# A minibinder for a Brassicaceae disease resistance protein

This site on a Brassicaceae disease resistance protein poses a mixed chemical problem. An exposed strand offers backbone groups that need hydrogen-bond partners, while aliphatic side chains and tryptophans nearby offer nonpolar surface. A binder has to complement both with a single fold.

Target sequence: MSSKGGCGIRDIIIEGNTSVTSTCFRNLSKVLIAGCNGLKDLTWLLFAPNLTHLNVWNSSEVEEIISQEKASRADIVPFRKLEYLHLWDLPELKSIYWGPLPFPCLNQINVQNNCQKLRKLPLDSQSCIAGEELVIQYGDEEWKEKVEWEDKATRLRFLPSCKLVLYNQ

Starting 65-residue minibinder: MEEIKNAEILILAEIDGKKILMTSNYSIYYVDKDGNPKKLNSKERKKYLKKFKRKLLKELKEIFR

Co-folded model of the target and the binder:
């Protein structure tokens, strides 16, 4: 039992610790969530500033990657080093983040297989300016047709980067 | 749990209704309902590592066939 408080595993799984003095996952670069029911969000990722790769797969109850309710008190901008985001079979996922993010390192978003409730990506026309051109891979034309953009400039910038990719059909 | 805080890779998967956490150093933990990691004895570790690998291979096969 960790009795010291601050950033422990409990904070990772159930209750993110949003204290500024909590820097507990400085080495964490890659996370995979594979088939975990009962998880509603992954807001503890706020405490992983060096995260480069996030894979969330087959998790039937995940509704948000970063919960606005839990995160708004943290005053932390996530995903500053994120390069790769892969979302597979997340039927309840409605939001990655509640507003646009800068994503200075993001190269690829992959939204595949039954993510129909995710109607918006956290992008605006200023996202991904410093890096290479973002590629947005999807597996379902219905998702692409229904996805909403922050504004017209955002749509014009990112819609050409959307590519249909069918994994081994 | 210094190994978890220092890990470069974390994989969380549900095995037999339980959340199992593995780190890049191949440390493996049961995560209880309160989110607290618990070490597994050597018999449990061997059992869950085998199941963990099988689940990951199944997920990868489904996704990337």
């Amino acid at each position: 039992m960790s009795s010291k408080g601050g950033c422990g595993i409990r904070d990772i799984i159930i209750e993110g610790n949003t204290s500024v003095t909590s820097t507990c996952f400085r080495n964490l670069s890659k996370v995979l969530i594979a088939g975990c029911n009962g998880l509603k969000d992954l807001t503890w990722l706020l405490f992983a500033p060096n995260l480069t790769h996030l894979n969330v797969w087959n998790s039937s109850e995940v509704e948000e990657i970063i919960s606005q309710e839990k995160a708004s008190r943290a005053d932390i901008v996530p995903f500053r080093k994120l390069e790769y985001l892969h979302l597979w079979d997340l039927p309840e996922l409605k939001s990655i983040y509640w507003g646009p993010l800068p994503f200075p390192c993001l190269n690829q978003i992959n939204v595949q297989n039954n993510c129909q409730k995710l109607r918006k990506l956290p992008l605006d026309s200023q996202s991904c300016i410093a890096g290479e051109e973002l590629v947005i891979q999807y597996g379902d034309e219905e998702w692409k047709e229904k996805v909403e953009w922050e504004d017209k400039a955002t749509r014009l910038r990112f819609l050409p980067s959307c590519k249909l990719v069918l994994y081994n059909q | 749990m210094e190994e978890i805080k220092n890990a470069e890779i974390l994989i969380l998967a549900e095995i037999d209704g339980k959340k199992i956490l593995m780190t890049s150093n191949y440390s493996i933990y049961y995560v209880d309902k309160d989110g607290n990691p618990k070490k597994l004895n050597s018999k449990e570790r061997k059992k869950y590592l085998k199941k963990f690998k099988r689940k990951l291979l199944k997920e990868l096969k489904e996704i990337f066939r």

Nothing here has been measured: the structures and all effects on binding come from computation.

At the start, binder residues 7–12 pair backbone to backbone with target residues 28–34, and the binder's second helix lies against target Trp57, His86 and Trp88. Each step modifies the working design, meaning the best so far, and is compared with it.

## Lys19→Arg + Lys55→Leu

Binder Lys19, in the second strand, hydrogen-bonds to the backbone of target Asn37, while Lys55, in the second helix, grazes target Ala34 and Gly35. Predicted affinity decreases. Arg19 keeps the bond, but Leu55 finds no steady partner. Binder Glu14 and Glu59 lose hydrogen bonds and Ile63 leaves target Trp88, a wider loosening that cannot be assigned to either replacement.

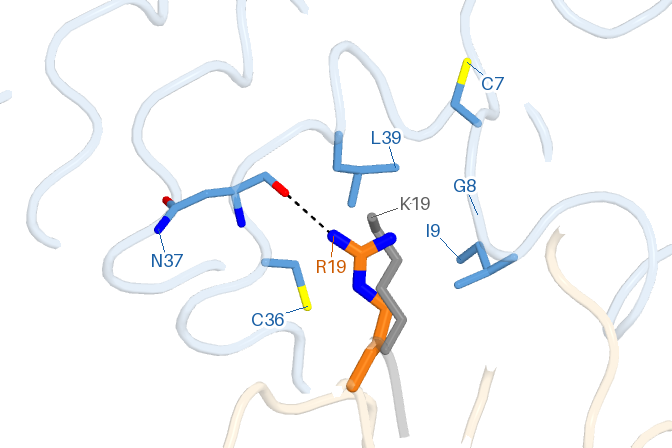
Lys19→Arg near target Cys36, Asn37 and Leu39, with the old side chain gray, the new one orange and target residues blue. Only one of the repeated predictions is pictured each time, with dashes for its possible hydrogen bonds; the discussion ignores those that don't recur across predictions.

## Ile11→Thr

Binder Ile11, in the first strand, rests against target Leu32. Predicted binding is essentially unchanged. Threonine makes the same contact, probably because it is also β-branched and retains a methyl group. The working design keeps isoleucine.

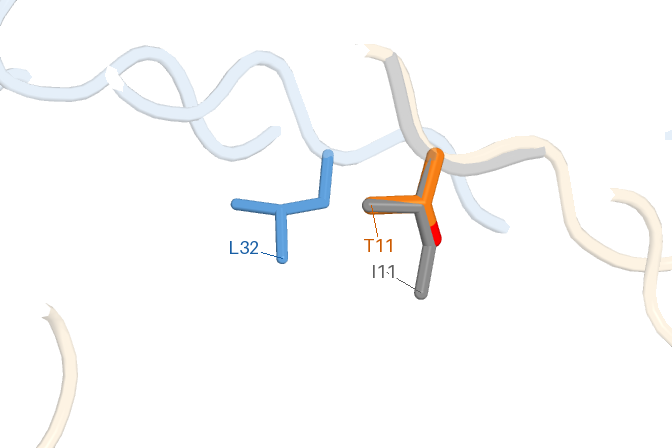
Ile11→Thr beside target Leu32.

## Asp34→Pro

Asp34, in a binder loop, only brushes target Arg10. The replacement is computed to be unfavorable. Proline lies against target Asp11, but it removes a negative charge near the arginine and constrains the loop, either of which might outweigh that contact.

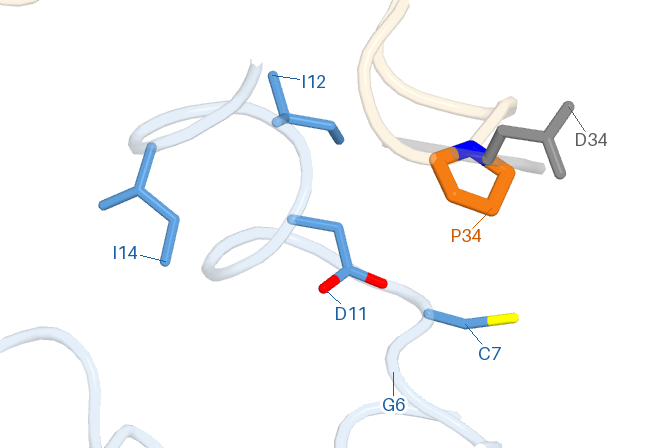
Asp34→Pro near target Asp11, Ile12 and Ile14.

## Leu12→Met

Binder Leu12, in the first strand, forms backbone hydrogen bonds with target Leu32 and Ala34 and nestles against Ile33 and Cys36. Methionine is expected to hurt binding. The backbone bonds and the Cys36 contact survive, but the Ile33 contact goes, suggesting that leucine's branched shape fits better.

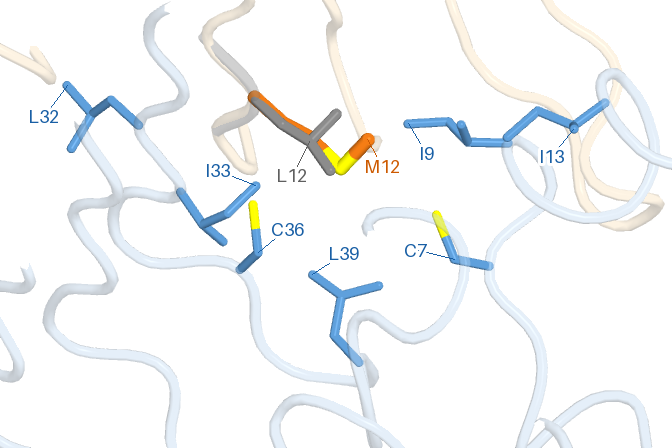
Leu12→Met among target Leu32, Ile33, Cys36 and Leu39.

## Arg65→Asn

The binder's last residue, Arg65, leans on target Asn168. Predicted affinity stays about level. The shorter asparagine hardly reaches that partner, so this terminal contact seems to contribute little.

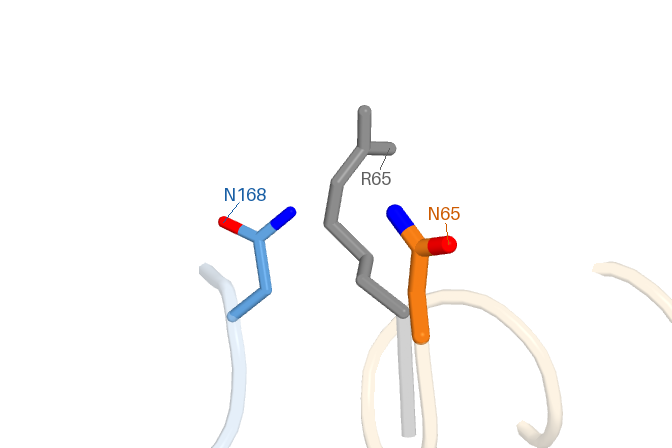
Arg65→Asn beside target Asn168.

## Lys5→Glu

Lys5, in the binder's first helix, touches target Phe25. Reversing its charge makes no clear difference to predicted binding. Glutamate only skims target Cys24, Phe25 and Arg26, consistent with a peripheral position.

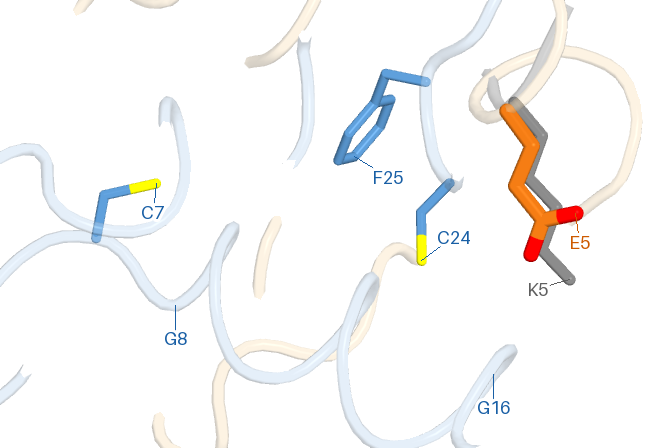
Lys5→Glu near target Cys24 and Phe25.

## Phe64→Ile

Binder Phe64, at the end of the second helix, sits against target His86. The replacement is computed to be neutral. Isoleucine meets target Tyr167 instead, so one contact may be compensating for the other.

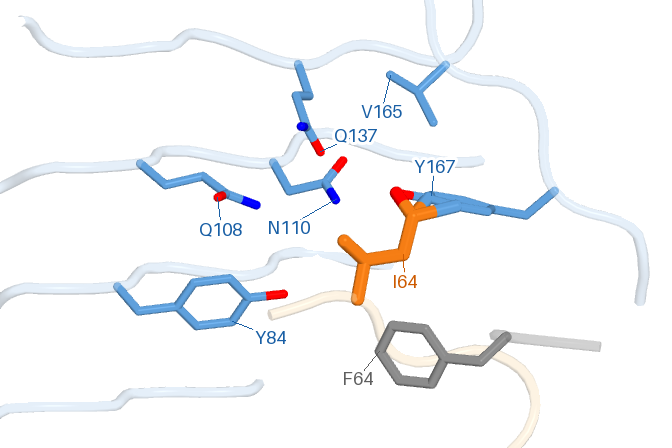
Phe64→Ile near target Tyr84, Val165 and Tyr167, with the old binder superimposed on the new pose.

## Gly35→Ile + Pro37→Asn

In the binder's fourth strand, Gly35 makes a backbone hydrogen bond with target Arg10, and Pro37 has no steady target contact. Predicted binding is reduced. Ile35 loses the bond, although the binder's new Asn37 touches target Ile9 and binder Met1 and Leu12 gain contacts. Glycine and proline both have unusual backbone preferences, so either replacement could distort the strand.

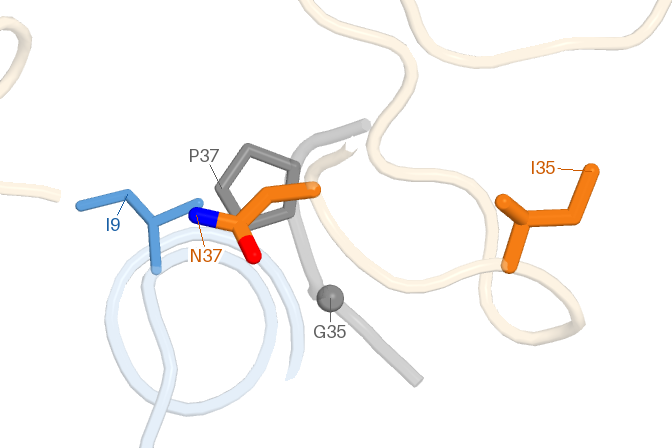
Gly35→Ile + Pro37→Asn near target Ile9, with the old binder superimposed on the new pose.

## Glu59→Asp + Arg65→Phe

From the second helix, binder Glu59 lies along target Trp57 and hydrogen-bonds to Asn58; binder Arg65 touches target Asn168. The pair lowers predicted affinity. Asp59 keeps the tryptophan contact but loses the bond, and Phe65 merely grazes target Tyr167 and Asn168. Aspartate's shorter reach is a plausible cause, though neither replacement is tried alone.

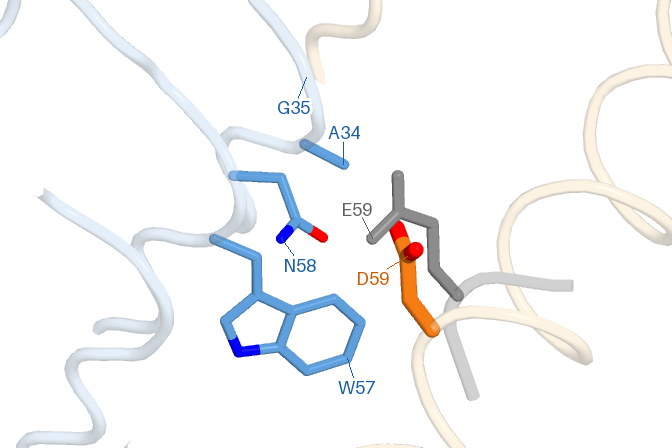
Glu59→Asp beside target Trp57 and Asn58.

## Ile63→Val

Binder Ile63, in the second helix, contacts target Trp57 and Trp88. Predicted affinity increases, and Val63 enters the working design. Valine retains both tryptophan contacts, while binder Glu59 now reaches target Ala34 and binder Glu62 reaches Trp88. Removing one carbon probably lets the helix settle closer.

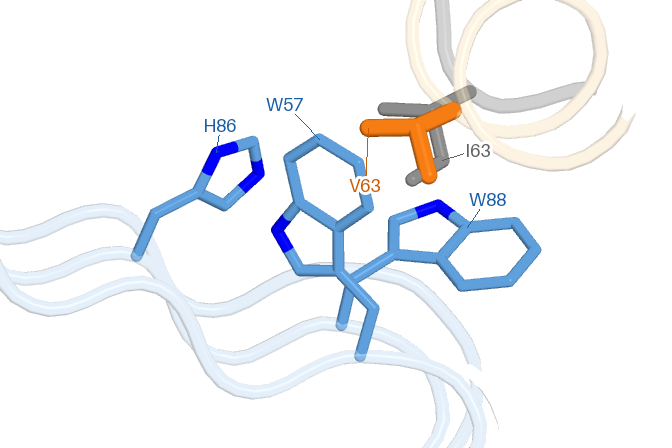
Ile63→Val beside target Trp57, His86 and Trp88.

## Lys5→Tyr + Asn6→Glu

In the working design's first helix, Lys5 only brushes target residues 23–26, and Asn6 hydrogen-bonds through its backbone to target Asn27. Predicted binding remains much the same. Glu6 preserves that bond, while Tyr5 bonds to the backbone of target Cys7 and Ile9 and touches Gly8, Cys24 and Phe25. Why these additions bring no computed benefit is unclear, and neither replacement is kept.

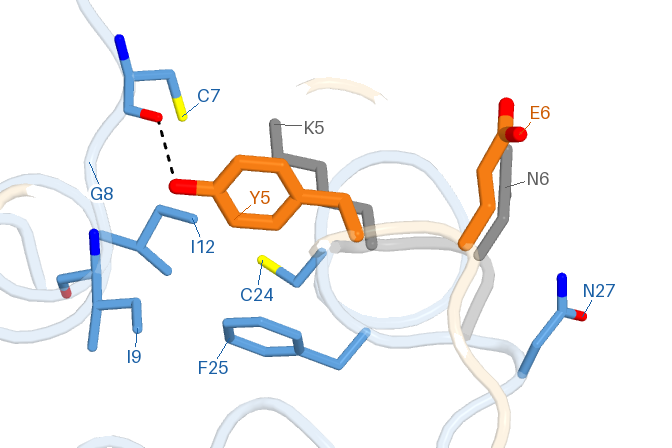
Lys5→Tyr + Asn6→Glu near target Cys7, Ile9, Phe25 and Asn27.

## Leu12→Phe + Glu62→Asp

Binder Leu12 fits against target Ile33 and Cys36, and Glu62, in the second helix, lies on target Trp88. Predicted affinity decreases sharply. Phe12 keeps the backbone bonds and touches target Ile9, Ile33 and Trp44, but leaves Cys36. Asp62 scarcely reaches Trp88, and binder Phe64 loses target His86. Both a bulky ring and a shortened acid could contribute.

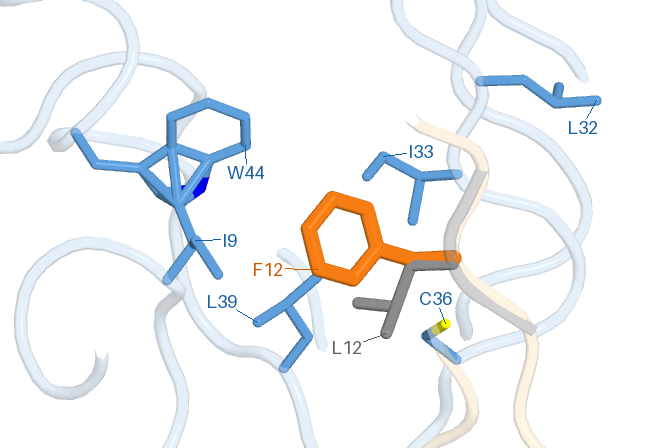
Leu12→Phe among target Ile9, Ile33, Cys36 and Trp44.

## Lys5→Tyr

Binder Lys5 makes only glancing contact with target residues 23–26. Tyrosine alone is expected neither to help nor to hurt. It rests on target Phe25 without the hydrogen bonds seen alongside Glu6, suggesting that the ring has no single preferred seat.

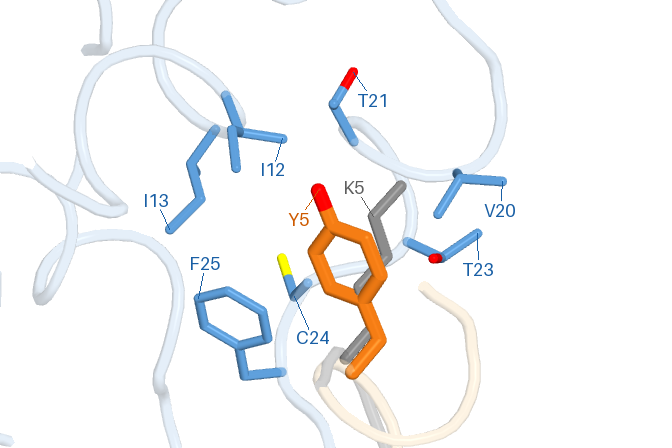
Lys5→Tyr near target Thr23, Cys24 and Phe25.

## Ala13→Tyr + Lys19→Tyr

Ala13, in the binder's first strand, lightly touches target Ala34 and Cys36, while binder Lys19 bonds to the backbone of target Asn37. The pair is computed to be strongly unfavorable. Tyr13 meets target Ala34, and Tyr19 trades the bond for contacts with target Ile14, Cys36 and Leu39. Despite gains elsewhere, binder Leu10 loses target Leu28 and Trp44, so the added bulk may pry the strand out of place.

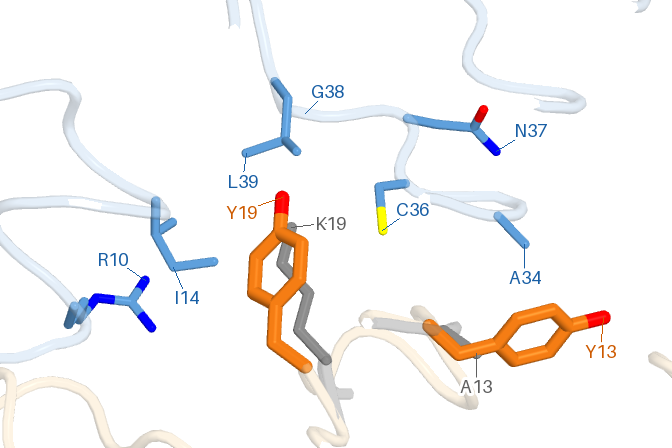
Ala13→Tyr + Lys19→Tyr near target Ile14, Ala34, Cys36 and Leu39.

## Leu60→Phe

Binder Leu60, in the second helix, sits on target Trp57. Predicted binding is greatly reduced. Phenylalanine touches both Trp57 and target Leu32, and binder Glu14 gains a backbone bond to target Ala34. However, binder Leu10 loses target Trp44, and binder Glu59 loses Ala34 and its bond to Asn58. The ring probably acts as a wedge that shifts the binder.

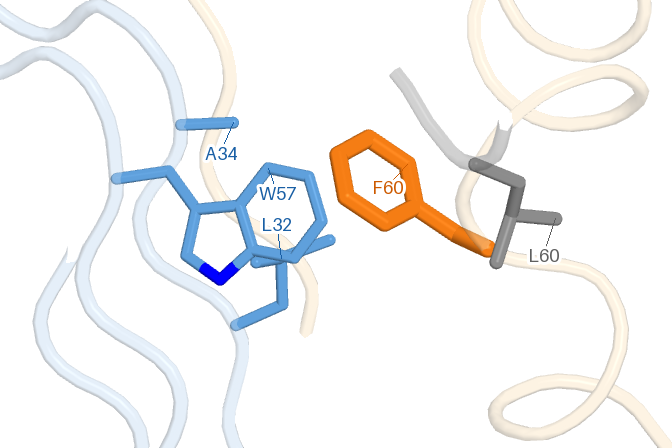
Leu60→Phe beside target Leu32, Ala34 and Trp57, with the old binder superimposed on the new pose.

## Asn6→Glu

Binder Asn6 uses its backbone to hydrogen-bond to target Asn27. With glutamate, predicted affinity holds steady. That bond persists and the side chain adds another to Asn27, perhaps worth little because water competes for it.

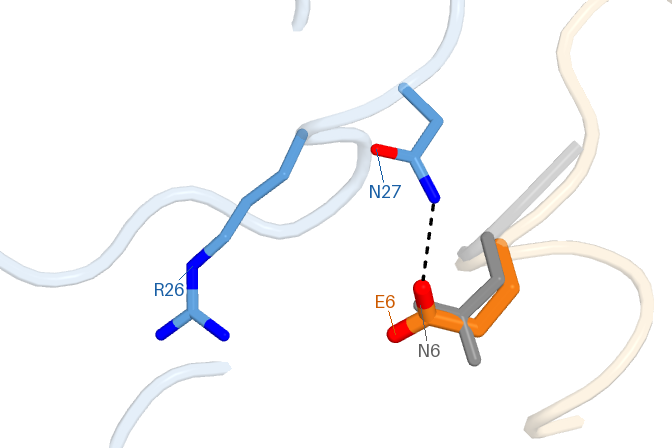
Asn6→Glu beside target Arg26 and Asn27.

## Asn6→Asp + Ala7→Gly

Binder Asn6 bonds to target Asn27, and Ala7, in the loop before the first strand, pairs with the backbone of target Leu28. Together the replacements are expected to hurt binding badly. Gly7 keeps its pairing, but Asp6 turns from Asn27 to target Phe25 and the Arg26 backbone, and binder Glu62 loses target Trp88. The lost bond, glycine's flexibility or both may unsettle the entry to the strand.

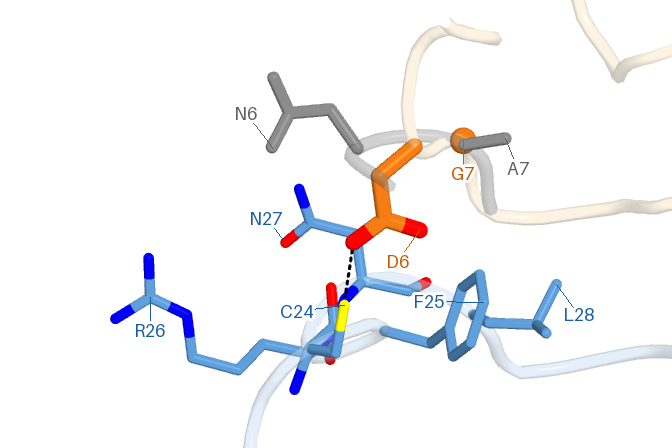
Asn6→Asp + Ala7→Gly along target residues Cys24 to Leu28.

## Leu12→Arg

Binder Leu12 combines backbone pairing with side-chain contacts to target Ile33 and Cys36. Predicted affinity drops steeply. The variant cannot be placed reliably on the target, so its contacts are unknown. A long, charged side chain is presumably a poor match for this nonpolar patch.

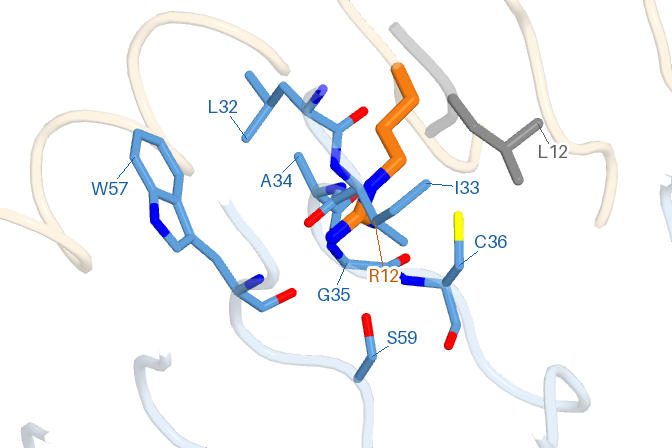
Leu12→Arg near target Ile33 and Cys36, with the variant superimposed on the earlier design's pose.

## Ile11→Thr + Glu14→Ser

In the binder's first strand, Ile11 touches target Leu32, and Glu14 hydrogen-bonds to the backbone of target Asn37. Predicted binding is improved, and both replacements join the working design. Thr11 stays on Leu32. Ser14 keeps the Asn37 bond, fits against target Cys36 and Asn37, and adds backbone pairing with target Gly35. Binder Lys19 and Lys55 gain contacts with target Cys36 and Gly35, respectively, while binder Pro37 leaves target Ile12. Since Thr11 alone was neutral before Val63 arrived, the likelier source is the small serine, which may let the strand pairing extend.

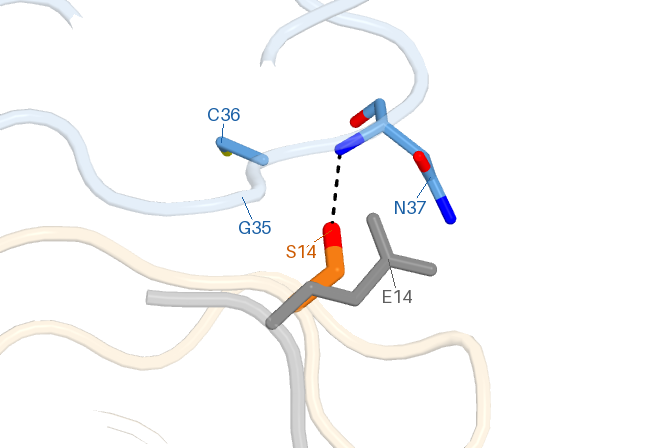
Glu14→Ser beside target Gly35, Cys36 and Asn37.

## The resulting design

The best design carries Ile11→Thr + Glu14→Ser + Ile63→Val. Its predicted binding is far better than that of the starting design, and its interface is modelled with confidence.

Final sequence: MEEIKNAEILTLASIDGKKILMTSNYSIYYVDKDGNPKKLNSKERKKYLKKFKRKLLKELKEVFR

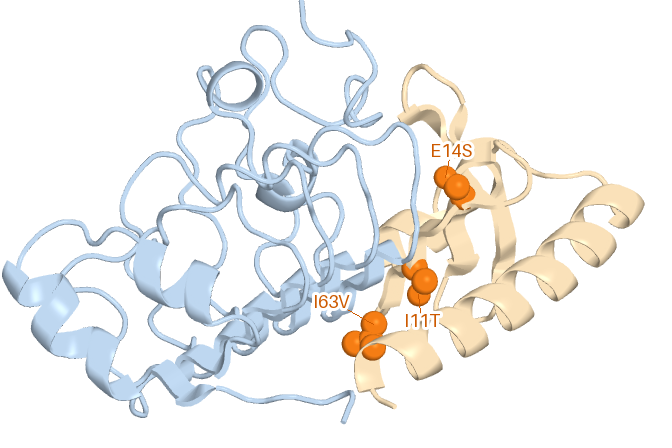
The whole final complex, with the target pale blue, the binder pale orange and the side chains that differ from the start as orange spheres.

## What this target wants from a binder

The predictions favor a binder that pairs its backbone along target Leu28 to Gly35. On that strand, binder Leu10 covers target Leu28 and Trp44, and position 12 prefers leucine against target Ile33 and Cys36. Position 11 accepts either isoleucine or threonine, and a small polar residue appears to suit position 14.

On the second helix, they favor moderately sized aliphatic side chains against the target's tryptophans: leucine at 60 and valine at 63. Glutamates at 59 and 62 reach target Asn58 and Trp88, and designs that shorten them fare worse, though always alongside another replacement. Binder positions 5, 64 and 65 tolerate the single replacements tried, as does position 6 with glutamate.

The predictions disfavor methionine or arginine at 12, phenylalanine at 60 and proline at 34. Combinations that put aromatic rings at 12, 13 or 19, or alter the glycine and proline at 35 and 37, also fare worse, as does Asp6 with Gly7. Overall, they reward a close fit of strand and helix more than added bulk.